# Designing a minibinder against AcaC

Our target is AcaC, a bacterial protein, or possibly one domain of it. The site is a largely hydrophobic surface of strands and loops, with a helical patch alongside.

Here is the target: MIIIQDYINALKKGKIFGSKCNKCGSVTIPPHPVCPDCGNFEMDLFEIKSEGEVKSFTIIYIPPEQFKEESPYIVAIVSLNDGGGSILGRLLEVDPNNPENIKIGMKVKFEPLLKNDKIVVAFRPV

And here is our starting minibinder, 64 residues long: QNIYEVAKEFIRKNVKNKKFKFKNDKMLKMAAKFVVMEVFGYEVSEFEVDYAIDEAIREIEKEQ

The two are predicted to dock like this:
Amino acid sequence: MIIIQDYINALKKGKIFGSKCNKCGSVTIPPHPVCPDCGNFEMDLFEIKSEGEVKSFTIIYIPPEQFKEESPYIVAIVSLNDGGGSILGRLLEVDPNNPENIKIGMKVKFEPLLKNDKIVVAFRPV
Amino acid sequence: QNIYEVAKEFIRKNVKNKKFKFKNDKMLKMAAKFVVMEVFGYEVSEFEVDYAIDEAIREIEKEQ
């Protein structure tokens, strides 16, 4: 039915779902009804590992006004374990004013944040 | 305020204040995408967000 709402609800429970193409095996986050790689319409819901590694990161110094008091904060692309694909999220528990402590390849785990009744995808070092 | 306007404002401010390079900065697009998704929620179409960011960049390029 509404696949994206199921994705959001799972995030609130600490679970990450994607879709896996029955034809080519491609994994997509968030779940999509159509495979972006081959156009197949038969996509299975697939639970993805909540642990991963930082692939790249940046620091947001000047966010939109509603997040002004939270700046600066770190945003990372995280490669999720066991072929789970990549996802954007905030990196918690690392000081953005000391970026030497952010390492490509560092191990992280999904930790959902609830802000103003909205989920924010975030990760913490493990 | 819509996806395009949020993306454009973010890009302008961060480039003006030298937090990102405008050209050849993969991190700028990544940051803009994440910011838009935080503002509008993760239910927004990433395809629509990517398109809006590219349009915002094209508009800002015309201003250079």

The structures and binding effects that follow may be plausible, but all are computed and none is measured. Each trial alters the best design so far, which I call the template, and its changes are dropped unless I say we keep them. They come in pairs, so credit is usually shared.

## Along helix 2

Trial 1 makes E38A and E46D. The binder's E38, in helix 2, lies against the target's F67 and Y73, hydrogen-bonds to Y73 and forms a salt bridge with R90. E46, in helix 3, only grazes the target's I29 and P30. Applied to the template, the pair is predicted to disfavor binding. Alanine retains only F67, and D46 finds no steady partner. Losing the glutamate's polar bonds is the likelier cost.

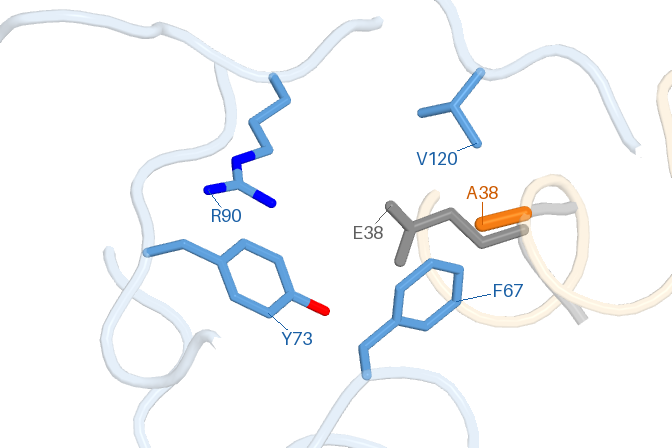
E38A beside the target's F67, Y73, R90 and V120, with the old side chain gray, the new one orange and target residues blue. Only one of the repeated predictions is pictured each time, with dashes for its possible hydrogen bonds; the text follows the consensus of the predictions, so the two can differ.

Trial 2 combines E38A with V35I, where the helix 2 valine rests on the target's I60 and P64. For predicted binding, this is detrimental. Isoleucine keeps the valine's partners, but the binder's V39 loses its backbone hydrogen bond to the target's K118. The shared change, E38A, again looks responsible.

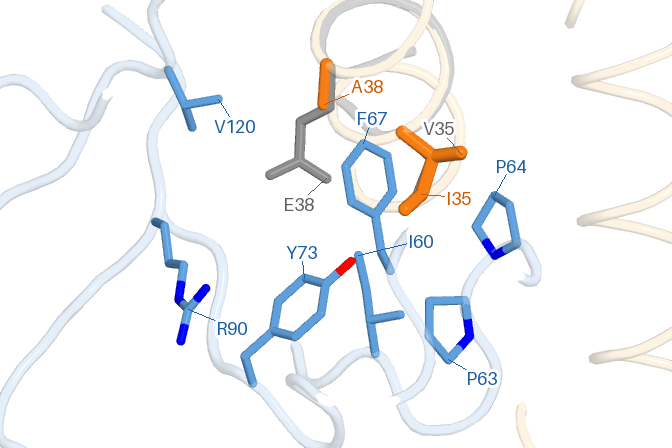
E38A and V35I with the target's I60, P64, F67, Y73 and R90.

Trial 3 changes the same valine and glutamate, with V35D and E38F. So, variant versus template: the variant is predicted to bind much more weakly. Its placement is too uncertain to read contacts from. Plausibly, aspartate suits the hydrophobic patch poorly, and phenylalanine cannot replace a salt bridge.

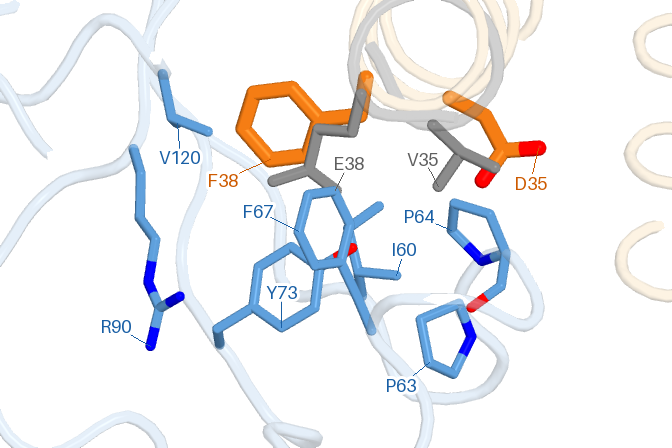
V35D and E38F with the target's I60, P64, Y73 and R90.

## The helix faces and flanking loops

Trial 4 brings A31K and Y42F. The binder's A31, in helix 2, touches the target's I60. Y42, in the loop after that helix, contacts the target's I119, V120 and V121 and hydrogen-bonds to the V121 backbone. Predicted affinity worsens sharply. Phenylalanine loses that bond and shifts toward the target's I4, Y7, I8 and L11. Lysine reaches the target's T58 as well as I60, while the binder's N17 and K19 let go of I62. A long, charged residue at 31 may push the partners apart.

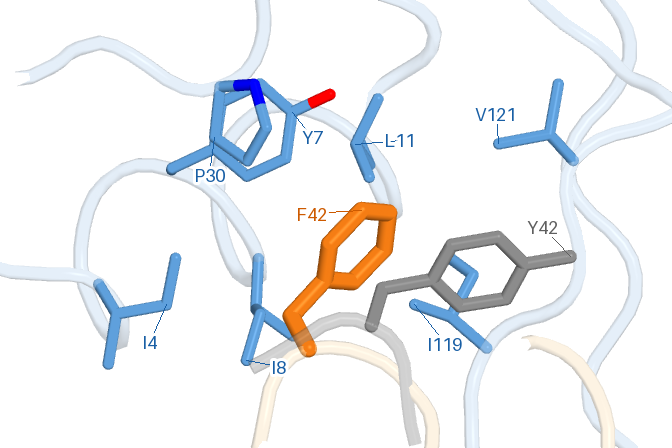
Y42F among the target's I4, Y7, I8, L11, I119 and V121.

Trial 5 is M30L with V35E. The helix 2 methionine spreads across the target's F57, V75, A76, I77 and L88, and the valine meets I60 and P64. With both changes introduced, predicted binding is essentially unchanged. Leucine holds only L88, while E35 stays by P64 and hydrogen-bonds to the target's Y73, as E38 stops doing so. Gains and losses may cancel.

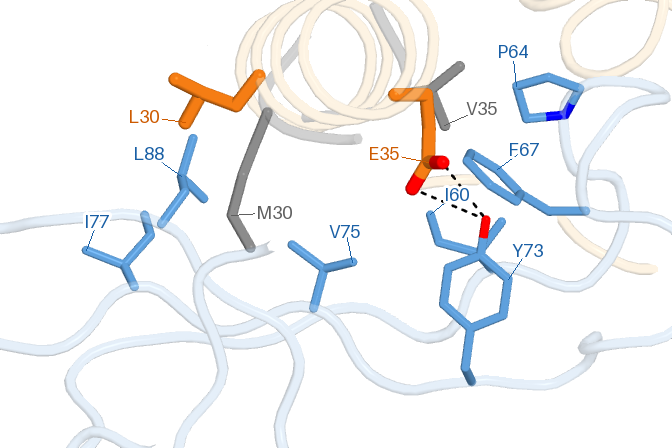
M30L and V35E near the target's P64, Y73, V75, I77 and L88.

Trial 6 moves to helix 1, with F10I and N17L. F10 leans on the target's I60 and P63, and N17 on its I62. For this variant, predicted affinity falls steeply. I10 touches only the target's P64, while L17 meets Y61 and I62. I suspect the smaller, branched isoleucine cannot fill the ring's place.

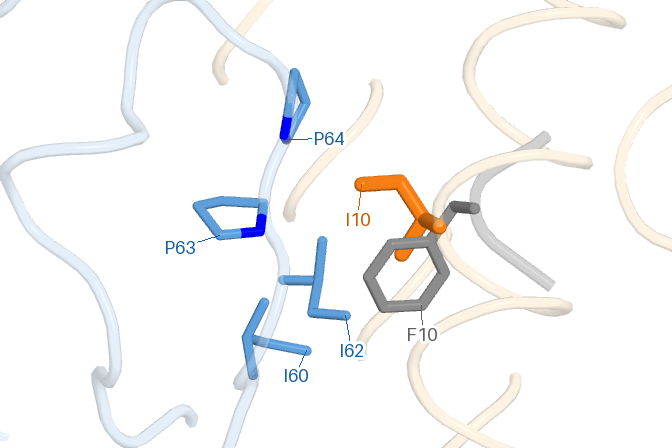
F10I beside the target's I60, I62, P63 and P64.

Trial 7 changes both loops, with F20N and Y42M. F20 touches the target's T58, and Y42 lies along its I119 to V121. Applied to the template, the pair is binding-neutral in the prediction. N20 hydrogen-bonds to the target's I59 backbone, and the binder's F22 takes over T58. Methionine reaches the target's I8, L11, I119 and V121, so a flexible hydrophobic chain can apparently stand in for tyrosine.

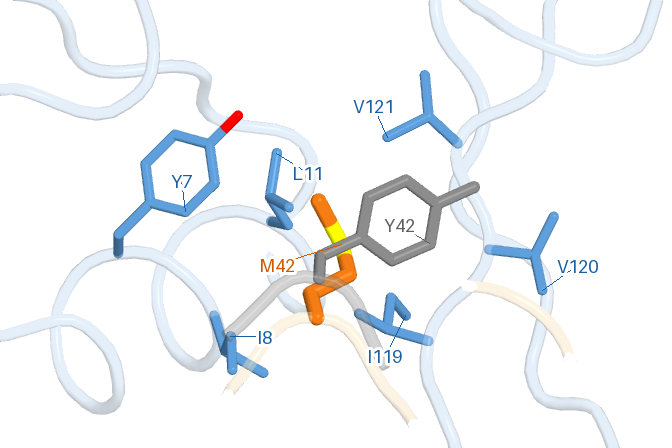
Y42M with the target's I8, L11, I119 and V121.

Trial 8 makes F34M and V35M. In mid-helix 2, F34 covers the target's V75, L88, G89 and R90, with V35 over I60 and P64. For predicted binding, this is strongly detrimental. M34 keeps the same partners, M35 loses I60, and the binder's E38 draws back from the target's Y73. These modest shifts do not explain so large a drop.

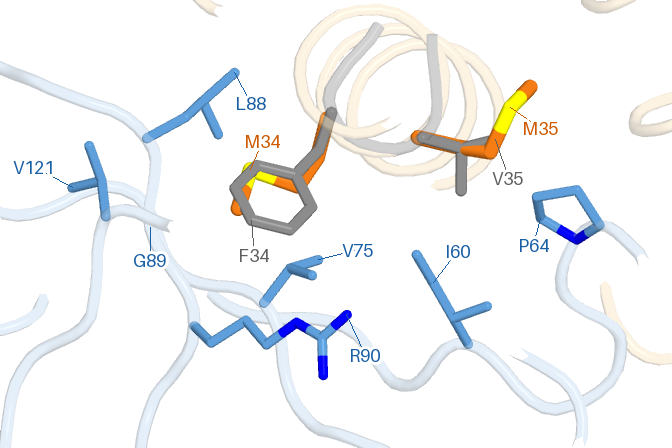
F34M and V35M with the target's I60, P64, V75, L88, G89 and R90.

Trial 9 returns to the loop residues by the target's T58 and I119 to V121, with F20S and Y42E. Against the template, the variant is expected to bind more weakly. Serine just brushes the target's Y61, and glutamate touches only I8. A charge is probably a poor match for that hydrophobic patch.

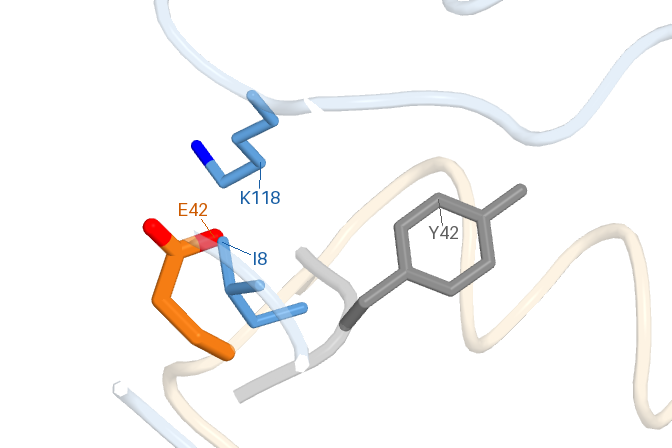
Y42E near the target's I8 and K118, with the old binder overlaid on the new pose.

Trial 10 tries M30I and V35W, replacing the residue that spans the target's strands and the one by its I60 and P64. Computed affinity worsens greatly. No reliable binding arrangement emerges, so I can only guess that tryptophan is too bulky or isoleucine too short.

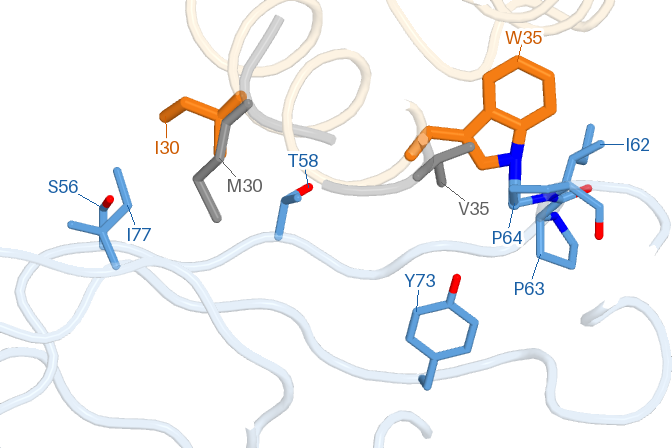
M30I and V35W with the target's T58, I62, P64, Y73 and I77.

Trial 11 introduces A31V, by the target's I60, and E38K, at the salt bridge to its R90. With these in the template, predicted binding is greatly weakened. Again the placement is uncertain. Lysine would face a like charge, and valine may crowd the alanine's spot.

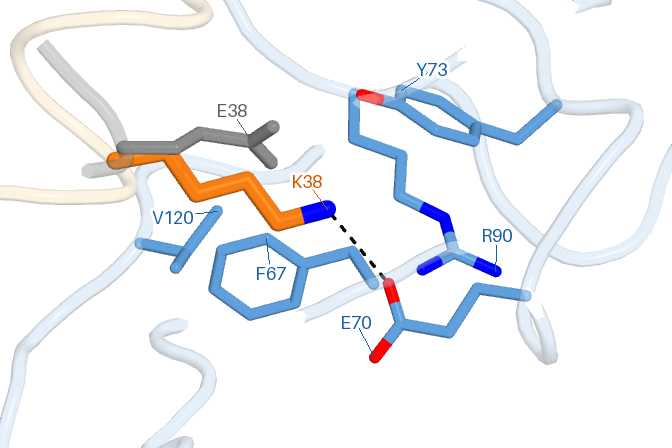
E38K with the target's F67, E70, Y73 and R90.

## The two ends of helix 2

Trial 12 is M27K with F40H. Early in the helix, M27 touches the target's T58; at the far end, F40 skims its K118. For this variant, predicted affinity rises, and we keep both changes. Lysine still lies against T58, and adds contact with the target's F57 and a hydrogen bond to its backbone. H40 has no steady partner. The likely gain is a chain that offers both a greasy stem and a polar tip.

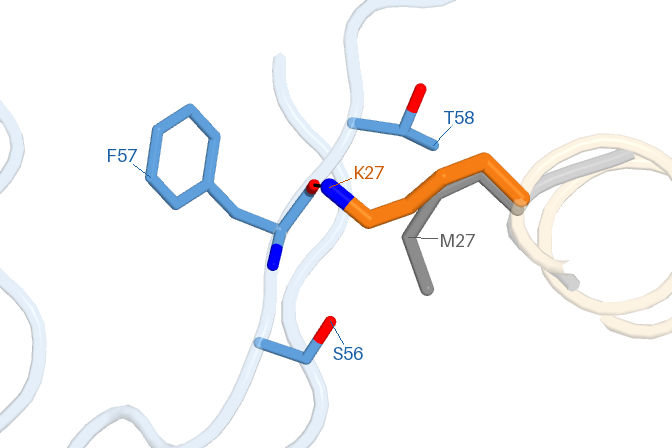
M27K beside the target's S56, F57 and T58.

Trial 13 makes M37Y and Y42L. M37 has no lasting target contact, while Y42 still lies by the target's I119 to V121. Applied to the new template, the pair is predicted to favor binding, and both carry forward. Y37 also stays clear of the target. Leucine settles between the target's I8 and I119, and the binder's E38 gains V120. A compact hydrophobic fit may outweigh the tyrosine's hydrogen bond.

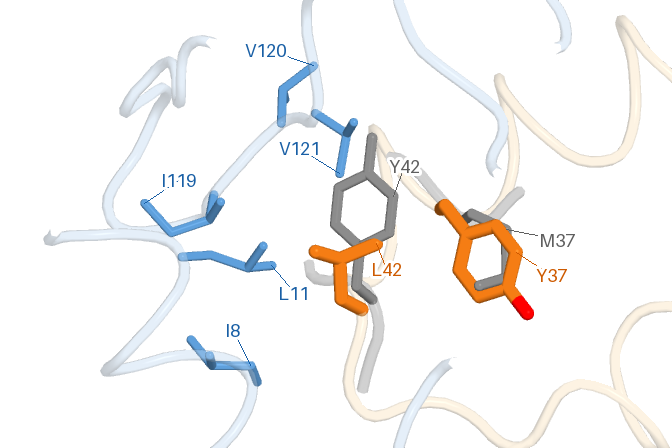
Y42L and M37Y with the target's I8, L11, I119, V120 and V121.

## Helix 1 and the middle of helix 2

Trial 14 brings N17H and K33S, at residues touching the target's I62 and L88 respectively. For predicted binding, this is neutral. Histidine keeps I62, and serine hardly reaches L88, which suggests the lysine's contact contributes little.

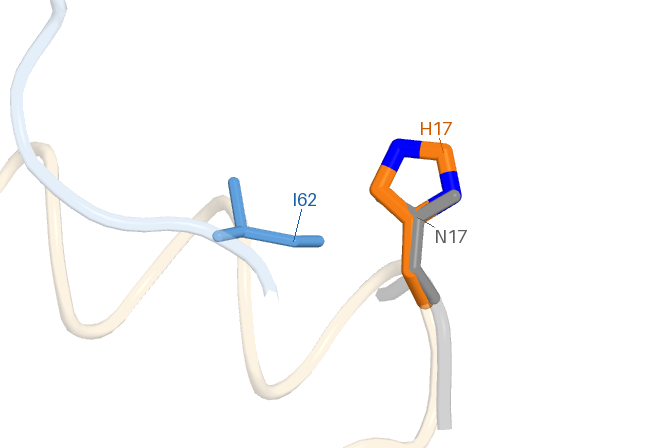
N17H next to the target's I62.

Trial 15 tries F34R and L42H. In this template, F34 touches the target's Y73, V75 and L88 to R90, and L42 its I8 and I119. So, variant versus template: the variant is expected to bind far more weakly. The binder sits differently, and neither new residue holds a steady contact. Arginine may be repelled by the target's R90, and histidine may be too polar for the leucine's patch.

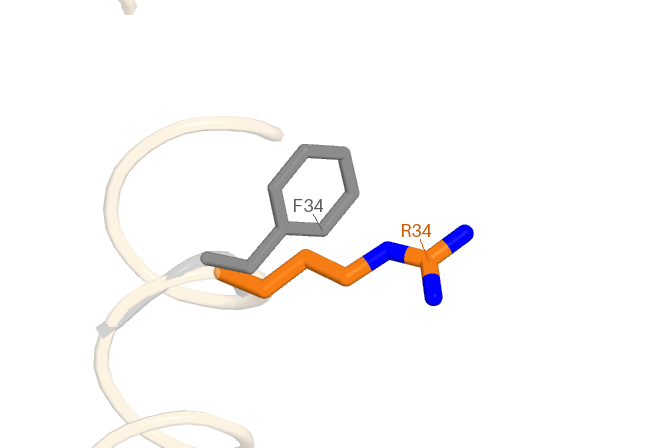
F34R, with the old binder overlaid on the new pose and no target residue near enough to draw.

Trial 16 pairs F10R with F34M, replacing the ring by the target's I60 and P63 and the ring over its V75 and L88. Predicted affinity worsens sharply. Arginine hydrogen-bonds to the target's I62 backbone, while the binder's N14 loses its own bond there, and N17 and K19 leave I62. Methionine gives up the target's Y73 and R90. Helix 1 seems to be dislodged, though either change could be costly.

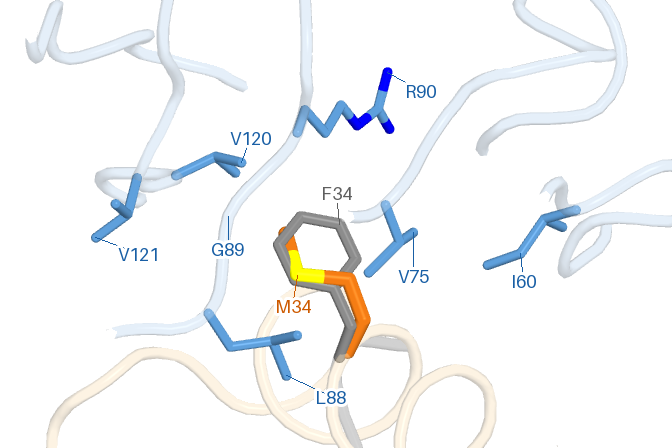
F34M with the target's I60, V75, L88, G89 and R90.

Trial 17 makes K13R and N17L, at helix 1 positions that both touch the target's I62. When they are introduced, predicted binding is left about the same. Both new residues keep that contact. N17L thus looks tolerable, which points to F10I as the trouble in trial 6.

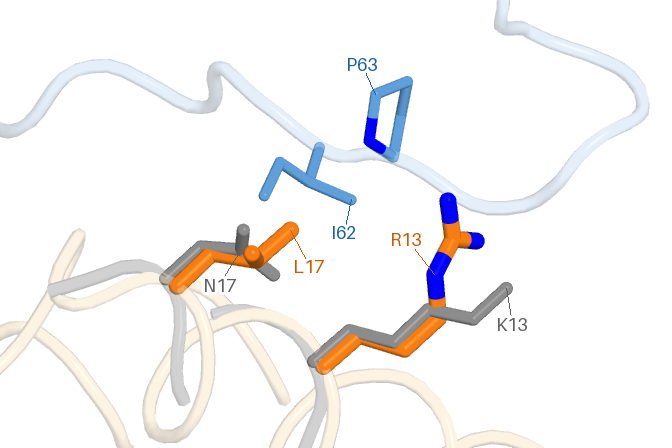
K13R and N17L beside the target's I62 and P63.

Trial 18 is K21D with F34Q. K21, in the first loop, has no steady target contact, and F34 lies over the target's Y73, V75 and L88 to R90. For this variant, predicted affinity rises, and we keep both. D21 stays off the target. Glutamine touches the target's I60, V75 and G89, while the binder's M30 trades L88 for S56. A neutral amide may suit this spot near exposed backbone, but the contacts do not explain why it fares so differently from methionine, and D21 may contribute.

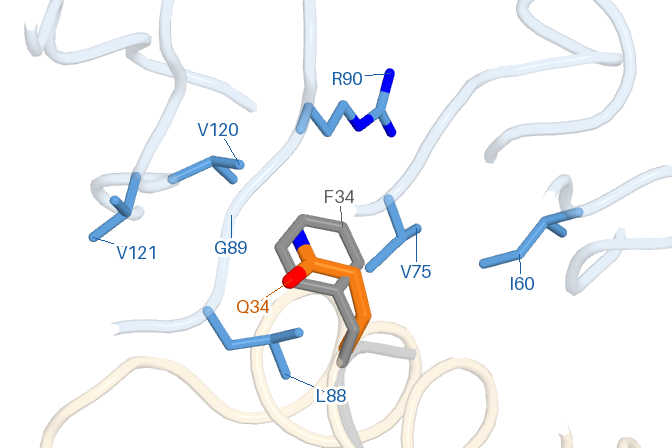
F34Q with the target's I60, V75, L88, G89 and R90.

Trial 19 makes A31R and E46V, where the alanine touches the target's I60 and the glutamate grazes its I29. Applied to the template, the pair is predicted to disfavor binding strongly. Arginine hydrogen-bonds to the target's T58, and valine meets its T28 and P36, but the binder's F10 loses I60 and P63. As with lysine, bulk at 31 probably wedges the interface open.

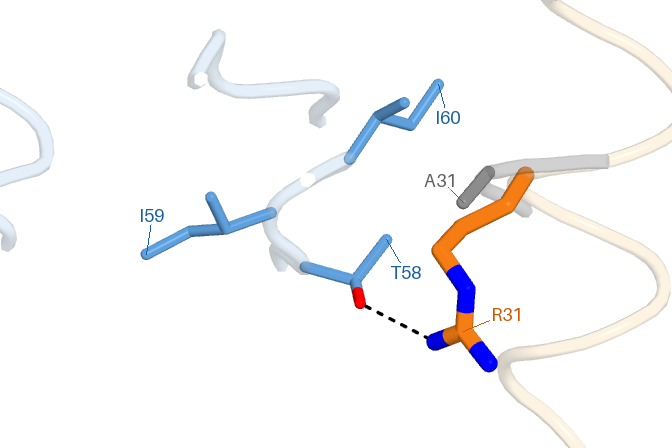
A31R beside the target's T58, I59 and I60.

## What AcaC wants from a binder

The best design is the one from trial 18, carrying K21D, M27K, F34Q, M37Y, F40H and Y42L. It is predicted to bind far better than the start, with a confidently modelled interface.

Its sequence: QNIYEVAKEFIRKNVKNKKFDFKNDKKLKMAAKQVVYEVHGLEVSEFEVDYAIDEAIREIEKEQ

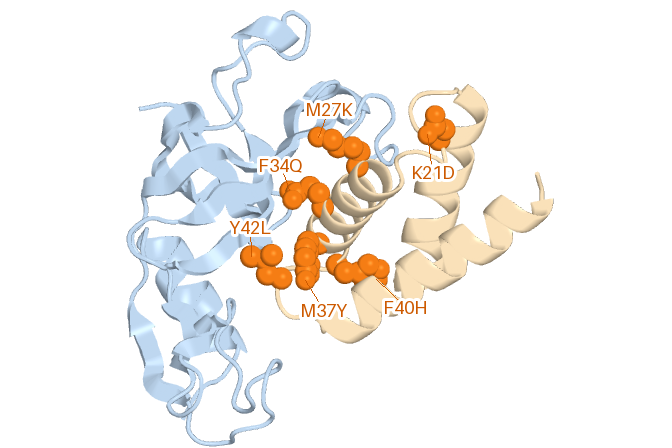
The final complex, target pale blue and binder pale orange, with side chains that differ from the start as orange spheres.

With the caution that changes came in pairs, the predictions favor a helix 2 lying close against the target's strands. They favor lysine at 27 for hydrogen bonds to the target's S56 and F57 backbone, methionine at 30 to span the strands, and a small alanine at 31 against I60. Glutamine is preferred at 34, compact valine serves at 35, and glutamate at 38 pairs with the target's Y73 and R90.

On either side, they favor phenylalanine at 10 against the target's I60 and P63, and an aliphatic residue at 42, preferably leucine, between its I8 and I119. Binder positions 13, 17 and 33 appear forgiving.

What they disfavor is enlarging 31, bulk at 35, methionine or arginine at 34, a charged or polar residue at 42, and losing either the ring at 10 or the negative charge at 38.